Mutating a minibinder against an SRPBCC family protein

The target is an SRPBCC family protein from Pediococcus argentinicus, possibly a single domain of it.

Target sequence: MQKTLHFSKIINAPIDELFNRVADMKNYHEWLPNSNAFGGTKDIEPYPVQLGTKYLDYGPSGQRPGEVNFFVPNKKIGFNHSMDISQMGLNIKTDIQIDYTFEETNKGVKVSRTLIMTINSPISSYWGLPFVMGAFVKENFRLMGALKKFSEQ

Starting binder sequence: MKFENKDGVEFEADEDYNNPFDIFQTVSEREFVEEIKDLDPEKSGKVFELGFKKDLPYLKEFLKESEKIKSKEEKIKLAEKLNKEMFKEVKEEL

Modelled complex:
């Protein structure tokens, strides 16, 4: 089962600054407050971030090893990792691709964040999935709002 | 489905109506996003917890009653009705 989630916002900031802020996962705490889903990123190698950089996201729910699998400066950066959701009787295994694109427009930079989730669990484990998906949407709204706020200050 | 939150962030996702389970799940996801998109983290968390507790009985009722319905459009309307009832109960408990 595959789900695709699209988020976008026009942000009034330089495109190189926006790209570098998203790419510099070591310093996310400068603009992205902690949440129930995100506590930080560690074990970033190689650094600075480039194509093939590996990392470890961590938070209250565990650790998620990942890799930067797209890297086109000021245009596109892609992240891939696995995520297991074992909560409230759910056992959901996912592979997550996160793609950012950055496009100059006459109103500012359009930042697009796309999540492609491949769900590899039996359908009987999906009964609470709408609420998990809603929590993902809320987290992504928080992230995109924070990016705008700190980039336009 | 398409939403915009109070911060002006646009969200878009496809909707899946291929079978009764997917119909109910898609409607539930749509209604939940609408309920929480502009709530603070604490209220969003309470809506999540209460909705999660109430979801399975409503899903079971939907699957049973949808077998009596032939029209896909009418199945979607039933899912909408049941989800509205579920979120009404959630709001009463907030």
């Amino acid at each position: 089962m595959q789900k695709t989630l699209h988020f976008s916002k026009i942000i009034n900031a330089p495109i190189d600054e926006l790209f570098n802020r998203v790419a510099d996962m070591k310093n996310y705490h400068e603009w992205l407050p902690n949440s129930n889903a995100f506590g930080g990123t560690k074990d970033i190698e190689p650094y600075p971030v480039q194509l093939g950089t590996k990392y470890l996201d961590y938070g209250p729910s565990g650790q998620r090893p990942g890799e930067v699998n797209f890297f086109v400066p000021n245009k596109k950066i892609g992240f891939n990792h696995s995520m297991d959701i074992s909560q409230m009787g759910l056992n959901i295994k996912t592979d997550i691709q996160i793609d950012y694109t950055f496009e100059e427009t006459n109103k500012g930079v359009k930042v697009s964040r796309t999540l492609i989730m491949t769900i590899n669990s039996p359908i009987s484990s999906y009964w609470g999935l709408p609420f998990v998906m809603g929590a993902f949407v809320k987290e992504n709204f928080r992230l995109m709002g924070a990016l705008k706020k700190f980039s336009e200050q | 489905m398409k939403f915009e939150n109070k911060d002006g962030v646009e969200f878009e996702a496809d909707e899946d109506y291929n079978n009764p389970f997917d119909i109910f799940q898609t409607v539930s996801e749509r209604e939940f996003v609408e309920e929480i998109k502009d709530l603070d983290p604490e209220k969003s968390g309470k809506v999540f917890e209460l909705g999660f507790k109430k979801d399975l009985p409503y899903l079971k009722e939907f699957l049973k009653e949808s077998e009596k319905i032939k029209s896909k459009e009418e199945k979607i309307k039933l899912a909408e009705k049941l989800n509205k009832e579920m979120f009404k109960e959630v709001k009463e408990e907030l």

All structures and binding effects here are computed rather than measured, and they may be mistaken.

Mutant 1. The binder with F32Y is predicted to be a hit comparable to the starting design. F32, in the binder's first helix, lies against F131 and G134 of a target helix. Tyrosine keeps both contacts and also reaches target P130, while binder F21 loses touch with target I123. Glycine has no side chain, so G134 leaves room for a flat ring, and either aromatic residue seems able to use it. The starting design remains the current lead.

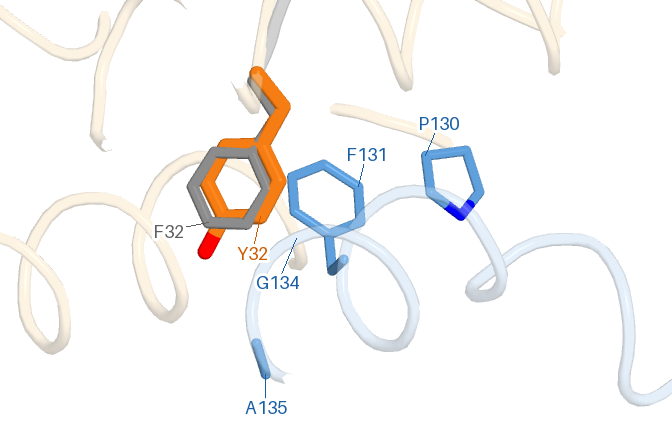
F32Y beside target P130, F131, G134 and A135, with the old side chain in gray, the new one in orange and target residues in blue. These views use one predicted model apiece and draw its polar contacts as dashes; some don't hold up in repeat predictions, and the text doesn't count them.

Mutant 2. The predicted affinity class for D55Y is unaltered. D55, in the binder's second helix, touches only target F131, whereas tyrosine spreads across W127, P130 and F131. Elsewhere, binder S44 gains a contact with target K138, but target W127 loses its packing with binder L59 and its backbone hydrogen bond from binder Q25. A ring suits this nonpolar patch in principle, but the gains and losses may cancel. The mutation is not kept.

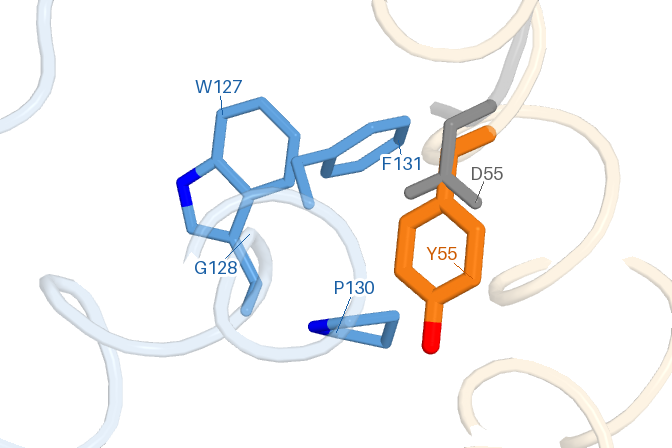
D55Y with target W127, G128, P130 and F131.

Mutant 3. For the E10K variant, predicted binding to the target improves. Position 10 is in the binder's second strand, which pairs with a target strand, and both residues make the same backbone hydrogen bond with target S8. Binder F32 and S44 gain contacts with target P130 and K138, respectively, while binder G8, F21 and I36 lose interactions. These exchanges do not clearly explain the gain. Reversing the charge may help electrostatically, though no new salt bridge appears. E10K becomes the current lead.

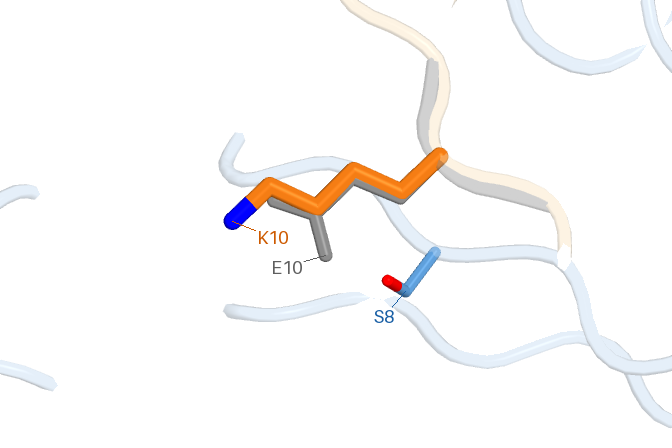
E10K with target S8.

Mutant 4. The binder with A13L/F48M/L56Q is predicted to be a far weaker hit than the current lead. In the second strand, leucine 13 packs on target L5, which alanine only grazed. In the second helix, methionine 48 keeps the phenylalanine's contacts with target F131 and A135 and adds G134, and glutamine 56 still meets target W127. However, binder F32 and D55 both lose target F131, and new contacts along the strands evidently do not compensate. Poorer coverage of F131 is a plausible cause, but no single mutation can be blamed. All three are dropped.

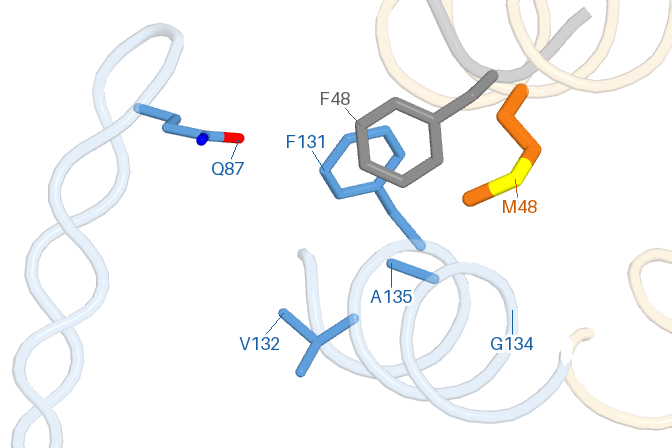
F48M, one of the three mutations, with target Q87, F131, V132, G134 and A135.

Mutant 5. The predicted affinity class for G8W is severely compromised. G8, at the start of the binder's second strand, only brushes target S8 and K9. Tryptophan packs on target F7, but the pose shifts and the strand pairing slips. Position 8 takes over the backbone bond to target S8, and binder K10 pairs with target H6 instead. Binder V9 loses target M144, and binder F11 loses target F7. Glycine may be needed for its small size or for the backbone angles it permits. The current lead keeps G8.

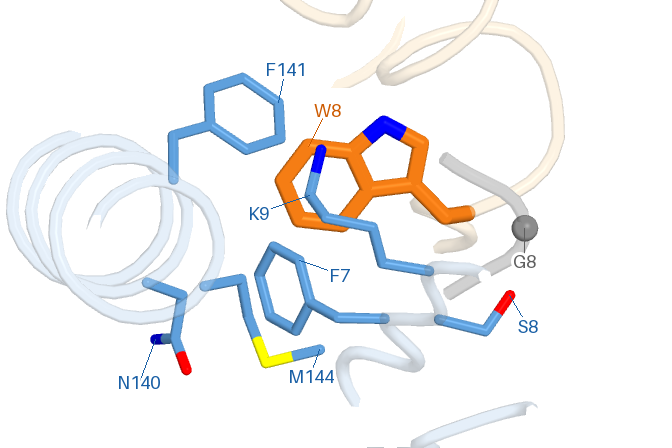
G8W with target F7, S8, K9, N140, F141 and M144, with the old binder laid onto the new pose.

Mutant 6. For the G8M variant, binding to the target probably deteriorates sharply. No reliable pose emerges, so there are no new contacts to set against glycine's light touch on target S8 and K9. Methionine is slimmer and more flexible than tryptophan, yet it also fares badly. Together the two results suggest that this end of the binder strand depends on glycine, although small replacements are untested. G8M is discarded.

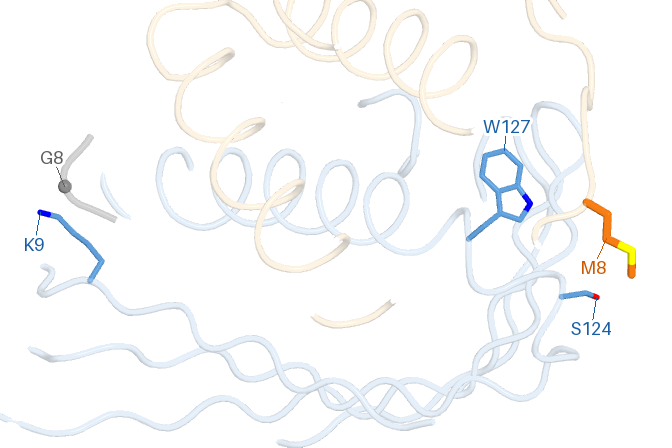
G8M laid onto the earlier design's pose, with target K9, S124 and W127.

Mutant 7. The binder with F48E is predicted to be a much weaker hit than the current lead. F48 packs from the second helix onto target F131 and A135. Glutamate makes no consistent contact with the target, and the binder adopts a different pose. Burying a carboxylate against nonpolar side chains would cost it its water without offering a charged partner, which probably explains why the original arrangement is lost. F48 stays.

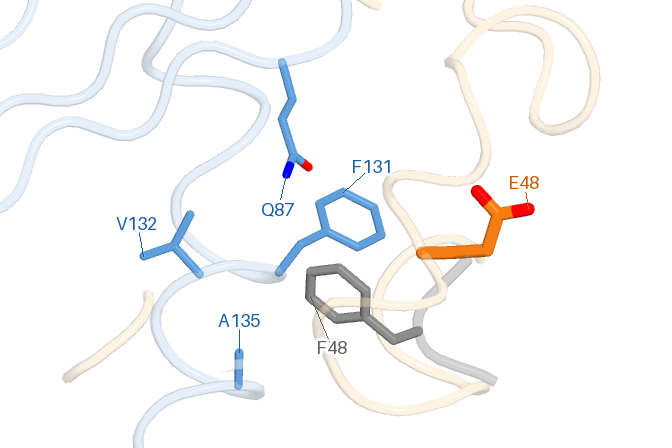
F48E with target Q87, F131, V132 and A135.

Mutant 8. The predicted affinity class for N5Q is heavily compromised. N5, in the binder's first strand, rests on target F141. Glutamine carries the same amide on a chain one carbon longer, yet the complex has no dependable pose. The one original contact does not explain so large an effect. Asparagine may help shape the nearby turn between the binder's strands, but that is conjecture. The mutation is not carried forward.

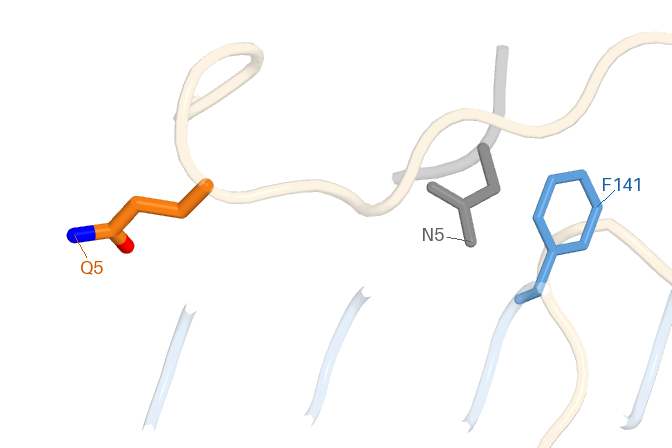
N5Q laid onto the earlier design's pose, with target F141.

Mutant 9. For the F52M variant, predicted binding to the target improves. F52, in the second helix, sits among target M88, L90, W127 and F131. Methionine keeps all of these and adds G128. The backbones of binder I36 and L39 gain hydrogen bonds to target K138, and binder F87 gains packing on target F131. Binder F21 and F32 give up target W127 and P130, respectively. An aliphatic side chain may fit this hydrophobic pocket more easily than a rigid ring, letting the rest of the binder settle. The current lead is now E10K/F52M.

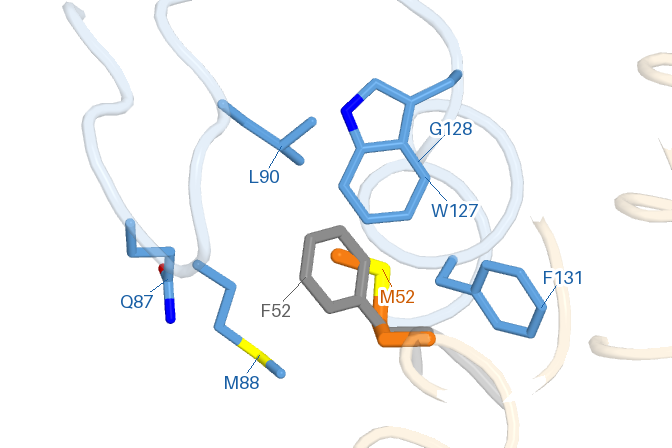
F52M with target Q87, M88, L90, W127, G128 and F131.

Mutant 10. The binder with D38I is predicted to be a far weaker hit than the current lead. D38, in the loop after the first helix, has only marginal contact with target K138, and isoleucine has no stable contact at all. The larger changes are next door: binder I36 and L39 lose their backbone hydrogen bonds to target K138, and binder K37 comes off target F141. Aspartate may hold the loop in shape or attract the lysine's positive charge, roles that a branched hydrophobic residue would fill poorly. D38 is retained.

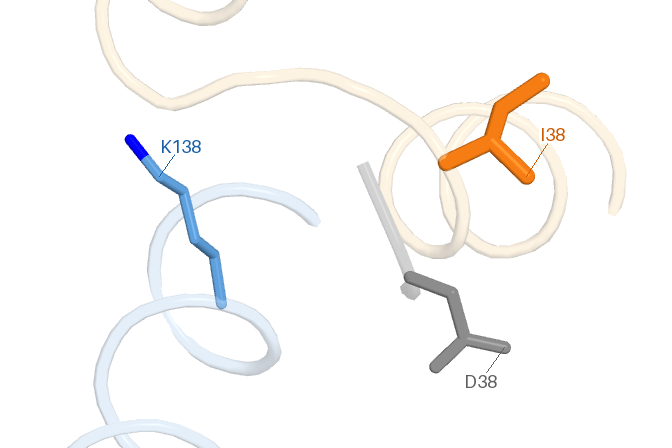
D38I with target K138.

Mutant 11. The predicted affinity class for D55Q is unaltered. Like aspartate, glutamine packs on target F131, and it adds a hydrogen bond to the backbone of target W127. Binder Q25 also gains a bond to that backbone. Such bonds may be worth little when they replace bonds to water. As in mutant 2, extra contacts from position 55 bring no clear benefit, and the current lead is unchanged.

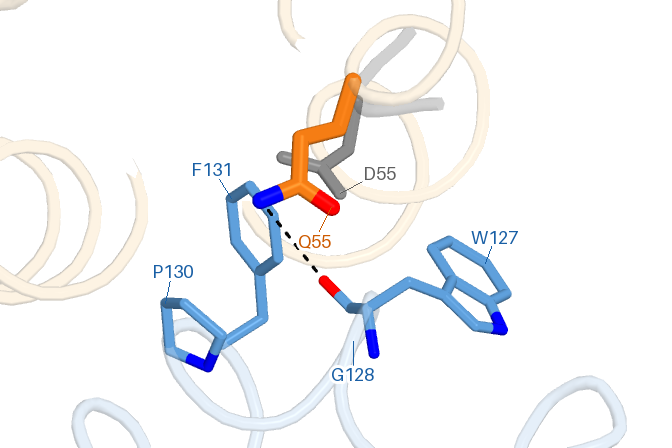
D55Q with target W127, G128, P130 and F131.

Mutant 12. For the S28T/F32Y/G51A variant, binding to the target probably deteriorates greatly. In the first helix, S28 packs on target P130 and F32 on target F131 and G134, but neither replacement holds a contact. Position 51, in the second helix, goes from grazing target F131 to grazing M88. The pose shifts, binder Q25 loses target Y126 and P130, and binder E29 loses its salt bridge with target K3. F32Y was tolerated alone in an earlier background, so added bulk at 28 or 51, or the combination, may crowd the interface. None of the three is kept.

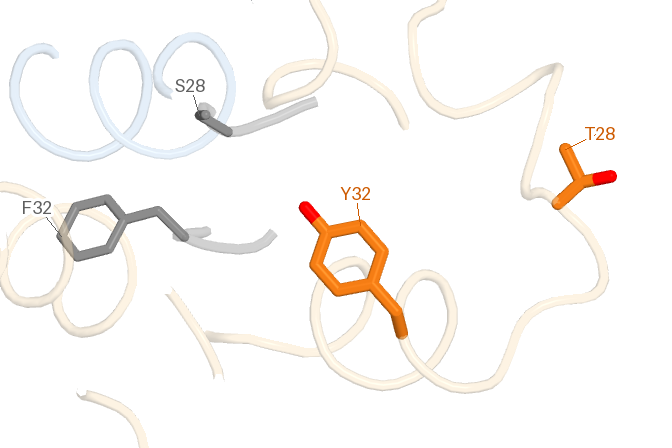
F32Y and S28T, with the old binder laid onto the new pose and no target residue near enough to draw.

Mutant 13. The binder with D14P/E29Q/D55Y is predicted to be a stronger hit than the current lead. Proline 14, in the loop after the second strand, packs on target T4, which aspartate scarcely reaches, and it may stiffen that loop. Glutamine 29, in the first helix, gives up the salt bridge with target K3 but still packs on target P130 and M133. Tyrosine 55 extends from target F131 to W127, G128 and P130. D55Y alone made no clear difference in mutant 2, on a different background, so the gain cannot be assigned to any one mutation. All three join the current lead.

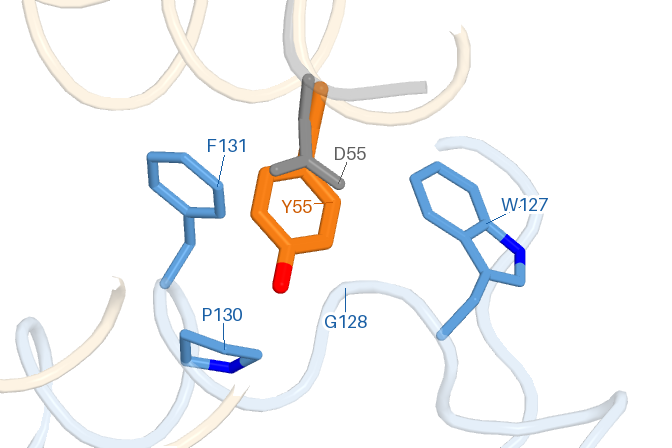
D55Y, one of the three mutations, with target W127, G128, P130 and F131.

Mutant 14. The predicted affinity class for F21W is unaltered. F21, in the first helix, packs on target I123 and Y126. Tryptophan keeps I123 and exchanges Y126 for W127, while binder F48 picks up target Q87. The larger ring seems to trade one aromatic neighbor for another without improving the fit. The current lead keeps F21.

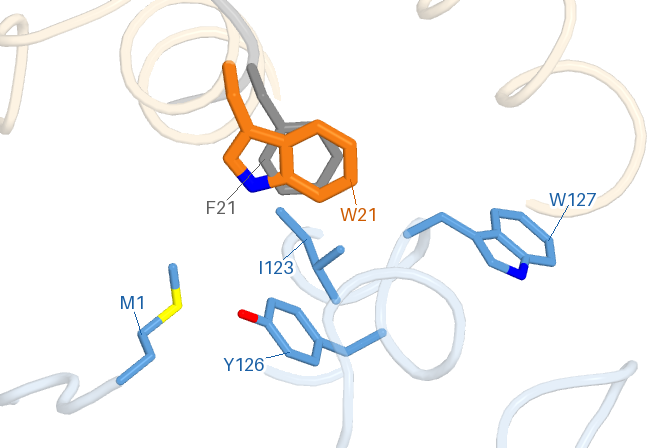
F21W with target M1, I123, Y126 and W127.

Mutant 15. For the M52L variant, binding to the target probably persists unchanged. Leucine retains methionine's contacts with target M88, L90, W127 and F131 and also touches G128. Read alongside mutant 9, this suggests that the pocket favors a medium-sized aliphatic side chain, with no special need for sulfur or for an unbranched chain. M52 stays.

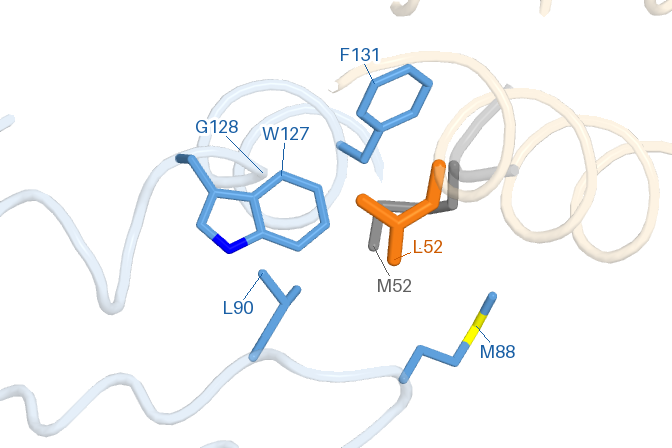
M52L with target M88, L90, W127, G128 and F131.

Mutant 16. The binder with K37I is predicted to be a hit comparable to the current lead. At the end of the first helix, both residues pack on target F141 and hydrogen bond to target K138 through their backbone. Binder K53 also gains a contact with target M88. Lysine probably contributes its hydrocarbon stem here rather than its charge, so isoleucine can do the same job. The mutation is not adopted.

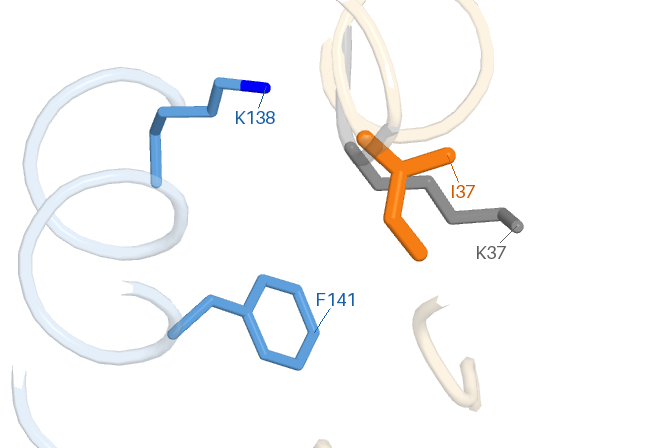
K37I with target K138 and F141.

The best design overall is mutant 13, which carries E10K/D14P/E29Q/F52M/D55Y. It is predicted to bind far better than the starting design, and its modelled interface is confident.

Final binder sequence: MKFENKDGVKFEAPEDYNNPFDIFQTVSQREFVEEIKDLDPEKSGKVFELGMKKYLPYLKEFLKESEKIKSKEEKIKLAEKLNKEMFKEVKEEL

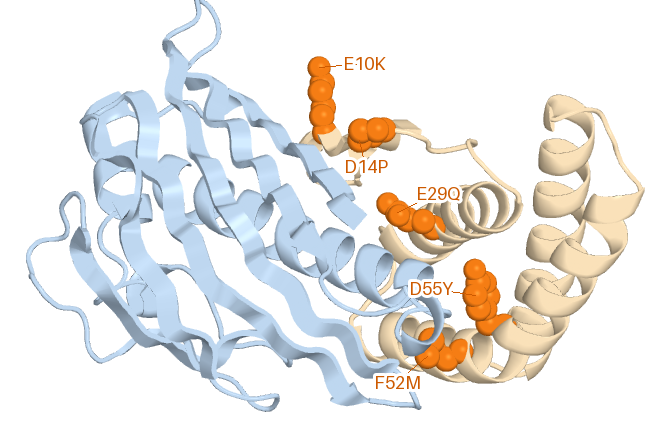
The final complex, with the target in pale blue, the binder in pale orange and the side chains that differ from the start as orange spheres.

The predictions favor a binder that pairs with the target's strand while covering the neighboring hydrophobic surface. Binder positions 10 and 12 bond through their backbones to target S8 and H6, with lysine preferred to glutamate at 10. Binder V9 and F11 supply nonpolar side chains to the surface formed by target L5, F7, V137, F141 and M144. Binder N5 and G8 are best left alone, as every replacement tried is predicted to be very costly.

On the helical side, target F131 is the hub, surrounded by binder F32, F48, M52, Y55 and F87. The predictions favor phenylalanine at binder position 48 and methionine or leucine at 52, and they accept either ring tried at 21 and, as a lone change, at 32. Position 55 tolerates aspartate, glutamine or tyrosine, and the tyrosine is favored as part of a set with P14 and Q29. Target K138 is held by the backbone of binder residues 36, 37 and 39, where 37 can be lysine or isoleucine but 38 does much better as aspartate than as isoleucine. The changes to avoid are a negative charge at 48, bulk at 8, and the combinations A13L/F48M/L56Q and S28T/F32Y/G51A, both of which loosen the binder's modelled hold on target F131.